# Designing a nanobody against an epoxide hydrolase domain protein

The starting design is a 118-residue nanobody set against the β-strands of a limonene-1,2-epoxide hydrolase domain-containing protein from Pseudomonadota. Every structure and outcome here comes from computation rather than laboratory measurement.

Target: MSANTQVVMDFVDAWNARDFDRIMSFFDEDSFYHNLPMDPVTGTAAIRGVLEAFFNSASDIDWVVHAISETADGTVLTERSDKFLINRQWMTLPVMGAFEMDGNIIRKWRDYFDLKTFESEMARVSA

Starting binder: QVKLEESGGGLVQAGGSLRLSCAASGSTGDIYDMGWFRQAPGKEREFVADIRFKKDKTYYADSVKGRFTIYRDNYKNTVYLQMNSLKPEDTAVYYCNADVEYSPGIYWGQGTQVTVSS

Co-folded model of the target and the binder:
């Protein structure tokens, strides 16, 4: 496992441990975060707002990494099922992620997922 | 896909016990969790219990904590709900459900009736 893939796995582990301070430690003012169906955000304040909303909606979190790889230029690619326990039901979002790393800092994070799937899952667990 | 079959429902006196079973078949290697919801006449379906297969982590509704226990057979895709100290308020159709690791959505069984007489 490369150094970059290990940092991404440590980030996933921070989510699964529900350690929000650790989660935020992977970002700085230049970090870029983009859930592709939505608008991107830049910097720790904006990233915190987005991540905190997801974090606070769930009583348990289990991001399952099915595959992880690094490209020749150091980008980390992940296939995941992001699972959130919301209203006693597991919301599952299949995600492909790309992480451009700068040491222990996530420089750019893009998550690709189907918006209709996200909306349907949120509706199901919120009903 | 995953198919769920509930069993073990029936009529029991208040204070009694029942054990429900839910057997999963089909593409069972991908099951993430199995659990139980219940629905009484004229009421909305409500959560009862869930077991996440990773480390057998369990979750309970407040109304059943200490009385109900969810567990699974380590070698089968079968989940059990041990219901002790049953109350008339526990009367409902109990539905088994399952979630899988890769796919969104949830699988449901057809339900098994539990009736607790006073």
């Amino acid at each position: 496992m490369s150094a970059n893939t290990q940092v991404v796995m440590d980030f996933v582990d921070a989510w699964n441990a529900r350690d929000f301070d650790r989660i935020m430690s992977f970002f700085d003012e230049d970090s870029f975060y983009h859930n592709l169906p939505m608008d991107p955000v830049t910097g720790t304040a904006a990233i915190r707002g987005v991540l905190e909303a997801f974090f606070n909606s769930a009583s348990d979190i289990d991001w399952v990494v099915h595959a992880i790889s690094e490209t020749a230029d150091g980008t980390v690619l992940t296939e995941r099922s992001d699972k959130f326990l919301i209203n006693r039901q597991w919301m599952t979002l299949p995600v492909m992620g790309a992480f451009e790393m700068d040491g222990n800092i996530i420089r750019k994070w893009r998550d690709y997922f189907d918006l209709k799937t996200f909306e349907s899952e949120m509706a199901r667990v919120s009903a | 896909q995953v198919k769920l079959e509930e069993s073990g429902g029936g009529l029991v006196q208040a204070g009694g016990s029942l054990r429900l079973s839910c057997a999963a078949s089909g593409s069972t290697g991908d099951i993430y969790d199995m659990g139980w919801f219940r629905q009484a006449p004229g009421k909305e379906r409500e959560f009862v219990a869930d077991i996440r297969f990773k480390k057998d982590k369990t979750y309970y509704a407040d109304s059943v904590k200490g009385r109900f226990t969810i567990y699974r057979d380590n070698y089968k895709n079968t989940v059990y709900l041990q219901m002790n100290s049953l109350k008339p308020e526990d009367t409902a159709v109990y539905y088994c459900n399952a979630d899988v690791e890769y796919s969104p959505g949830i699988y449901w069984g057809q339900g098994t009736q539990v009736t607790v007489s006073s």

Numbering is sequential along each chain, not by an antibody scheme. The binder's CDR1 and CDR2 gather around target D60, D62 and W90, while its framework meets R88 and Q89. CDR3 follows the strand bearing target S81 and K83 and reaches a helix at T117 and E121. Each mutant is made from, and compared with, the best design so far, called the reference.

## 1. Y32R+Y59E+E101R

Once this mutant is considered, binding is expected to decrease sharply relative to the reference. In the reference, binder Y32 and Y59 flank target W90 and hydrogen-bond to D62 and D60, respectively, while binder E101 lies against target V64 and H66. The mutant cannot be placed reliably, so the damage cannot be traced to one edit.

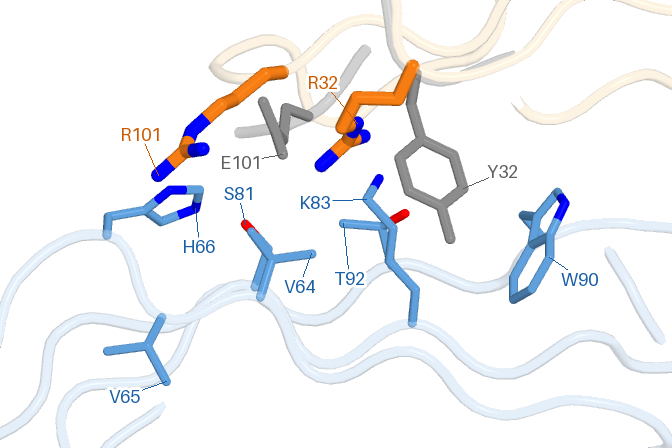
Y32R and E101R are overlaid on the reference pose near target H66, K83 and W90, with old side chains gray, new ones orange and target residues blue. Here and below, any dashes link polar atoms that lie close in one sampled model; only those that persist from model to model count as bonds in the text.

## 2. D99N+E101H+I106R

Binding with D99N+E101H+I106R is predicted to worsen. In CDR3, N99 trades a salt bridge with target K83 for a hydrogen bond. H101 keeps its backbone bonds but leaves target V64 and H66, and R106 brings positive charge close to target R124. Less favorable electrostatics is a plausible cause.

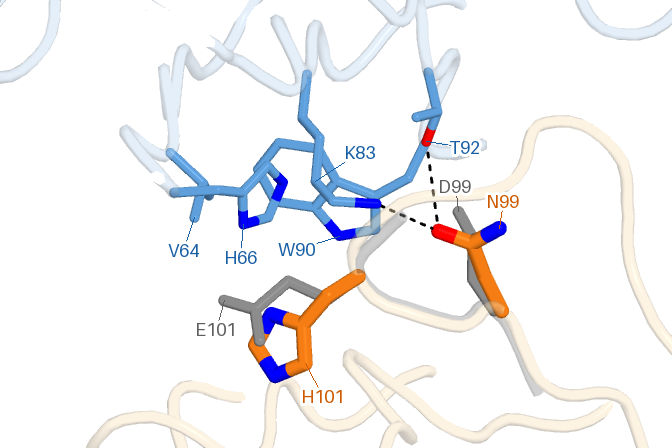
D99N and E101H are shown with target V64, H66, K83 and T92.

## 3. K57R+Y59S+E101R

Following K57R+Y59S+E101R, the target is predicted to be bound far worse than by the reference. Binder K57 originally pairs with target D60, which arginine could also do, but serine cannot cover target L85 and W90 as Y59 does. No dependable pose emerges. Edits at 59 and 101, shared with mutant 1, are the natural suspects.

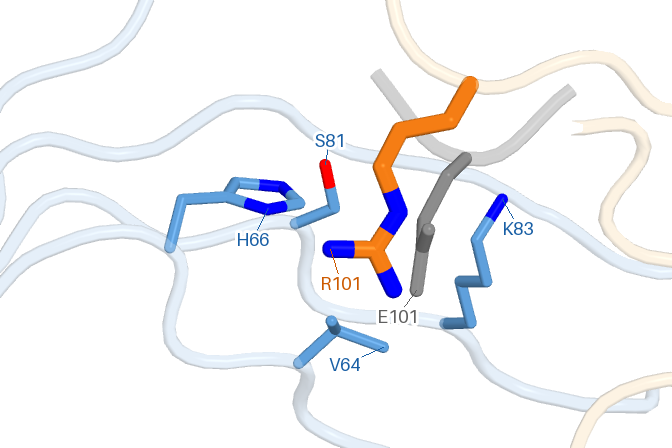
E101R is overlaid on the reference pose beside target V64, H66, S81 and K83.

## 4. Y32H+D33N

Given Y32H+D33N, the mutant is expected to surpass the reference by a wide margin. In CDR1, H32 preserves the hydrogen bond to target D62 and the contact with K83 and W90, and N33 stays against W90. Binder R52 now also rests against target D62. A smaller ring and one less negative charge may suit this acidic neighborhood, though the contacts change too little to explain so large a gain. Both edits are carried forward.

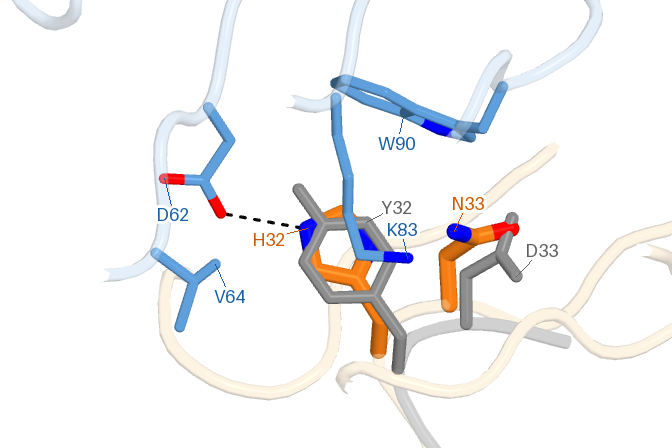
Y32H and D33N are shown with target D62, K83 and W90.

## 5. D99E+G105R

Introduced into this binder, D99E+G105R is a major setback for predicted binding. In the reference, binder D99 pairs with target K83, and the backbone of G105 bonds to target E121. The mutant has no trustworthy placement. Arginine may not fit where glycine approaches the helix, or the longer acid may be at fault.

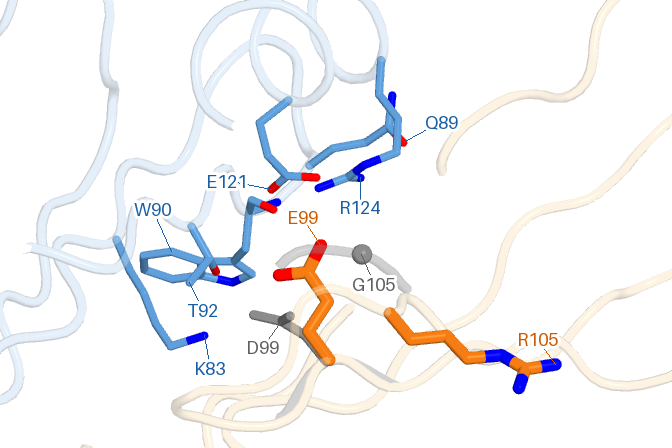
D99E and G105R are overlaid on the reference pose near target K83, E121 and R124.

## 6. Y102R

Once Y102R is considered, binding is expected to increase relative to the reference. Like the tyrosine, this CDR3 arginine lies against target H66 and bonds through its backbone to S81. It also forms a salt bridge with target E79, the likely source of the gain, and binder E101 picks up a backbone bond to target K83. Y102R joins the reference.

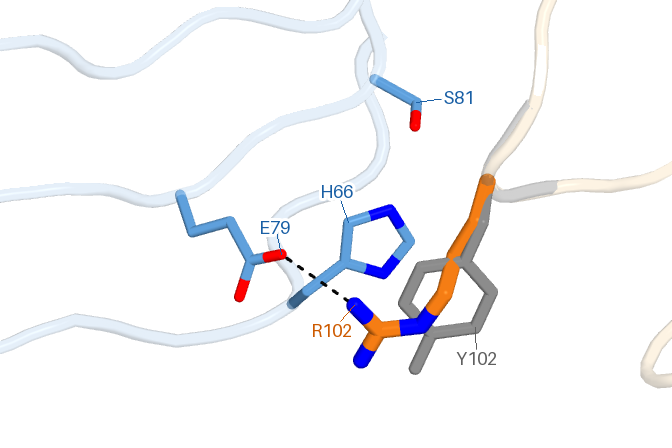
Y102R is shown with target H66, E79 and S81.

## 7. Y59E+P104T

Binding with Y59E+P104T is predicted to worsen. Binder E59 finds a salt bridge with target R88 but gives up the tyrosine's contacts with D60, L85 and W90. Nearby, the hydrogen bonds from binder D50 to target W90 and from binder Y60 to target R88 disappear. In CDR3, T104 loses touch with target T117. The new ion pair apparently cannot repay these losses.

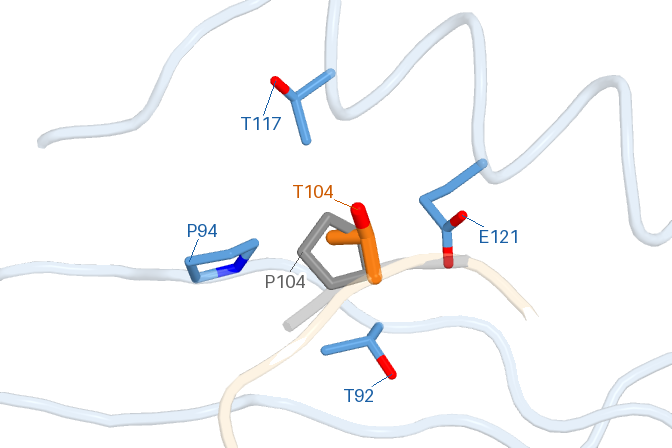
P104T is shown with target T92, P94, T117 and E121.

## 8. Y59Q+I106W

Following Y59Q+I106W, the target is expected to be bound much more weakly than by the reference. Binder W106 retains the isoleucine's contact with target R124, reaches Q89 and W90, and bonds to the W90 backbone. Binder Q59, however, only grazes target L85 and R88, and D50 again loses its bond to target W90. Removing the tyrosine may outweigh the added contact, or tryptophan may itself distort the fit.

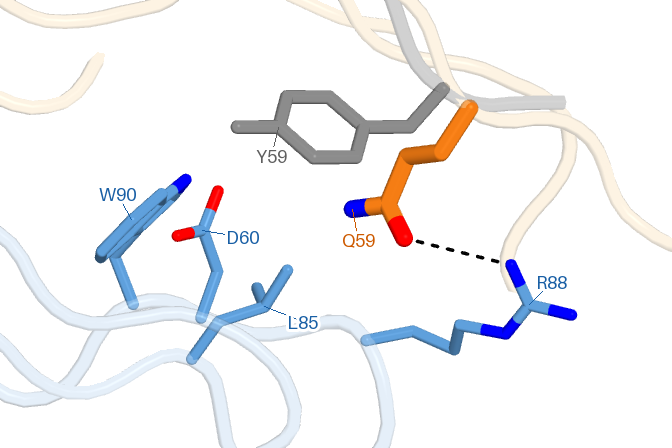
Y59Q is shown with target D60, L85, R88 and W90.

## 9. K54R+K55R+V100L

Given K54R+K55R+V100L, the mutant is expected to surpass the reference. In CDR2, R54 forms a salt bridge with target D62, whereas the reference lysine has no lasting contact. Position 55 remains unengaged, and L100 keeps the valine's backbone bond to target K83. Binder R52 meanwhile loses contact with target D60 and W90, so the source of the gain is unclear. All three edits are retained.

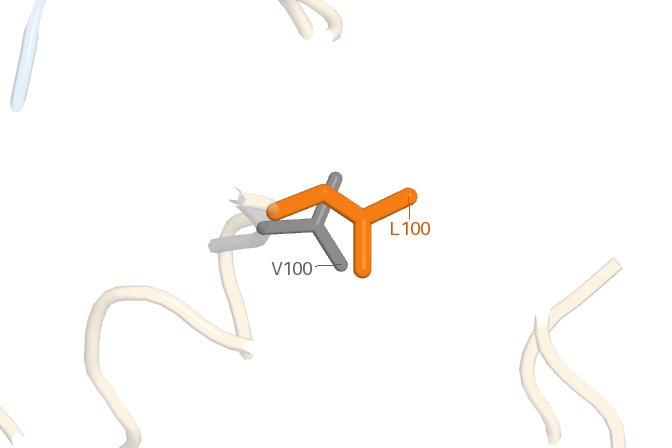
V100L is shown with no target residue near enough to draw.

## 10. D99T

Introduced into this binder, D99T is a roughly neutral change for predicted binding. In this reference, binder D99 no longer pairs with target K83 and merely brushes W90. Threonine skims both, suggesting that the charge is dispensable here. The reference keeps D99.

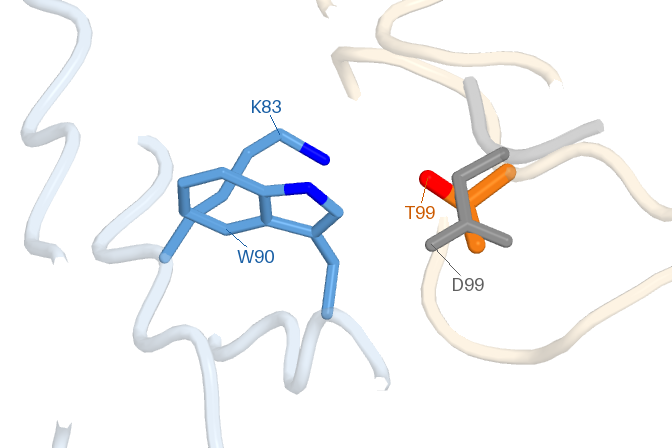
D99T is shown with target K83 and W90.

## 11. Y59N+E101K+S103T

Once this mutant is considered, binding is expected to decrease relative to the reference. Binder N59 abandons target D60, L85 and W90, and the neighboring hydrogen bonds from binder D50 and Y60 are lost. K101 loses its backbone bond to target K83, perhaps through like-charge repulsion. T103, like the serine, hardly reaches target T92, making it the least likely cause.

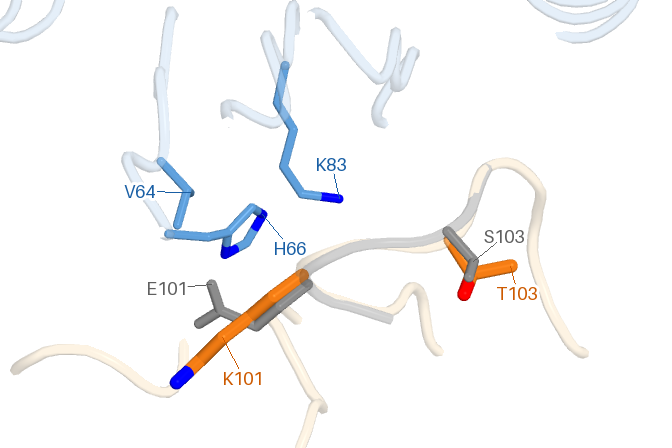
E101K and S103T are shown with target V64, H66 and K83.

## 12. D50G+D99Y+P104G

Binding with D50G+D99Y+P104G is predicted to worsen greatly. Binder Y99 gains contact with target W90, but G50 cannot make the aspartate's hydrogen bond to it. G104 largely vacates the patch that proline covers across target T92, P94, T117 and E121, and binder G105 loses its bond to E121. The glycines probably sacrifice both contact and rigidity, although the bulky tyrosine may contribute.

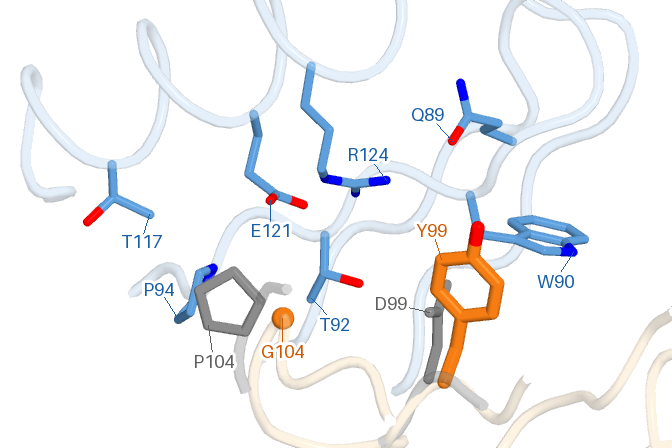
D99Y and P104G are shown with target W90, T92, P94, T117 and E121.

## 13. R54T

Following R54T, the target is predicted to be bound about as well as by the reference. The salt bridge from binder position 54 to target D62 vanishes, but binder R52 regains its contacts with target D60 and W90. The arginines thus appear able to compensate for each other. The reference is unchanged.

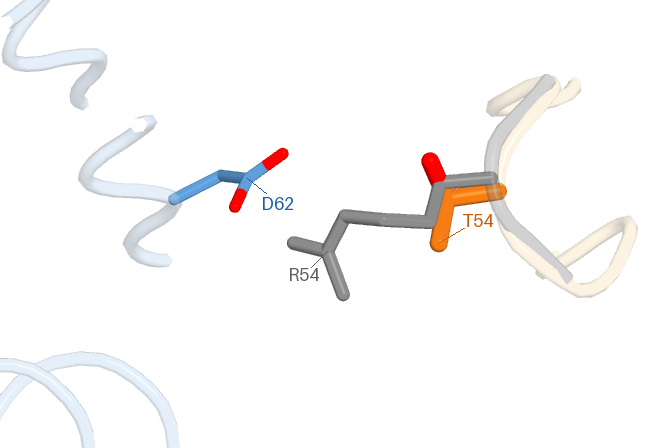
R54T is shown with target D62.

## 14. S103T

Given S103T, the mutant is expected to roughly equal the reference. Either side chain makes only glancing contact with target T92, and binder R102 loses its backbone bond to target S81 without evident cost. This supports attributing the decline of mutant 11 to its other edits. The reference keeps S103.

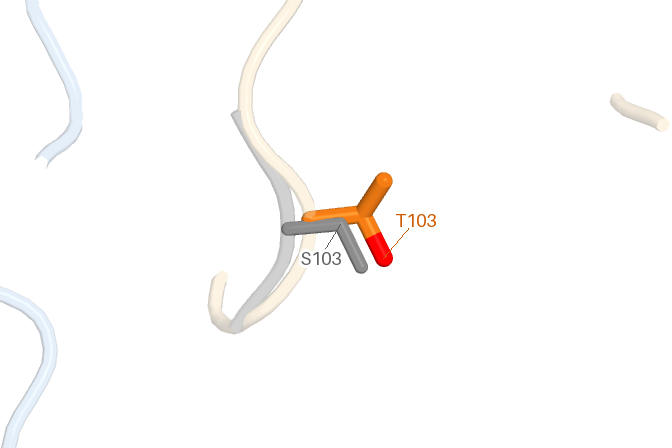
S103T is shown with no target residue close enough to include.

## 15. N33L+Y59F

Introduced into this binder, N33L+Y59F is a severe setback for predicted binding. Binder L33 stays against target W90, but F59, lacking the hydroxyl that bonds to target D60, leaves L85 and W90 for R88. Binder D50 likewise switches from target W90 to R88, and binder K57 releases target D60. An aromatic ring alone seems insufficient at 59, though N33L may share responsibility.

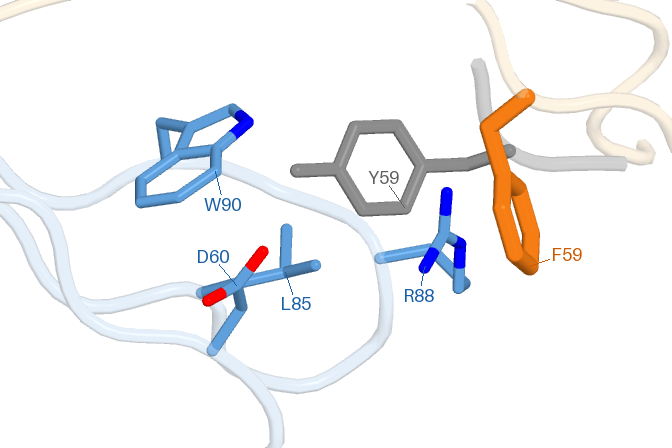
Y59F is shown with target D60, L85, R88 and W90.

## What the target asks of a binder

The best design is mutant 9, carrying Y32H+D33N+K54R+K55R+V100L+Y102R. It has a confidently modelled interface and is predicted to bind far better than the start.

Final binder: QVKLEESGGGLVQAGGSLRLSCAASGSTGDIHNMGWFRQAPGKEREFVADIRFRRDKTYYADSVKGRFTIYRDNYKNTVYLQMNSLKPEDTAVYYCNADLERSPGIYWGQGTQVTVSS

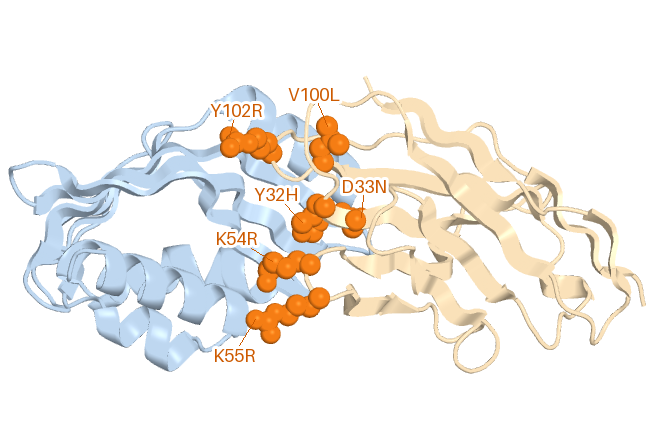
The final complex shows the target in pale blue, the binder in pale orange and the side chains changed from the start as orange spheres.

The predictions favor surrounding target W90 with binder H32, N33, D50 and Y59. Tyrosine at 59 offers both a ring for target L85 and W90 and a hydroxyl for D60. Every mutant replacing it fares worse, although each carries other edits too.

They also favor positive side chains facing the target's acids: binder K57 at D60, R52 at D62 and R102 at E79. In CDR3, the preferred arrangement keeps the backbone of 100 and 101 against the target strand, with proline at 104 and glycine at 105 beside the helix. Positions 54, 99 and 103 each tolerate threonine.

The edits to avoid, judging from combined mutants, are basic residues at binder 101 near target K83, arginine at 105 or 106 near the helix, and glycine at 50 or 104. New contacts are not favored when they come at the expense of the network around target W90.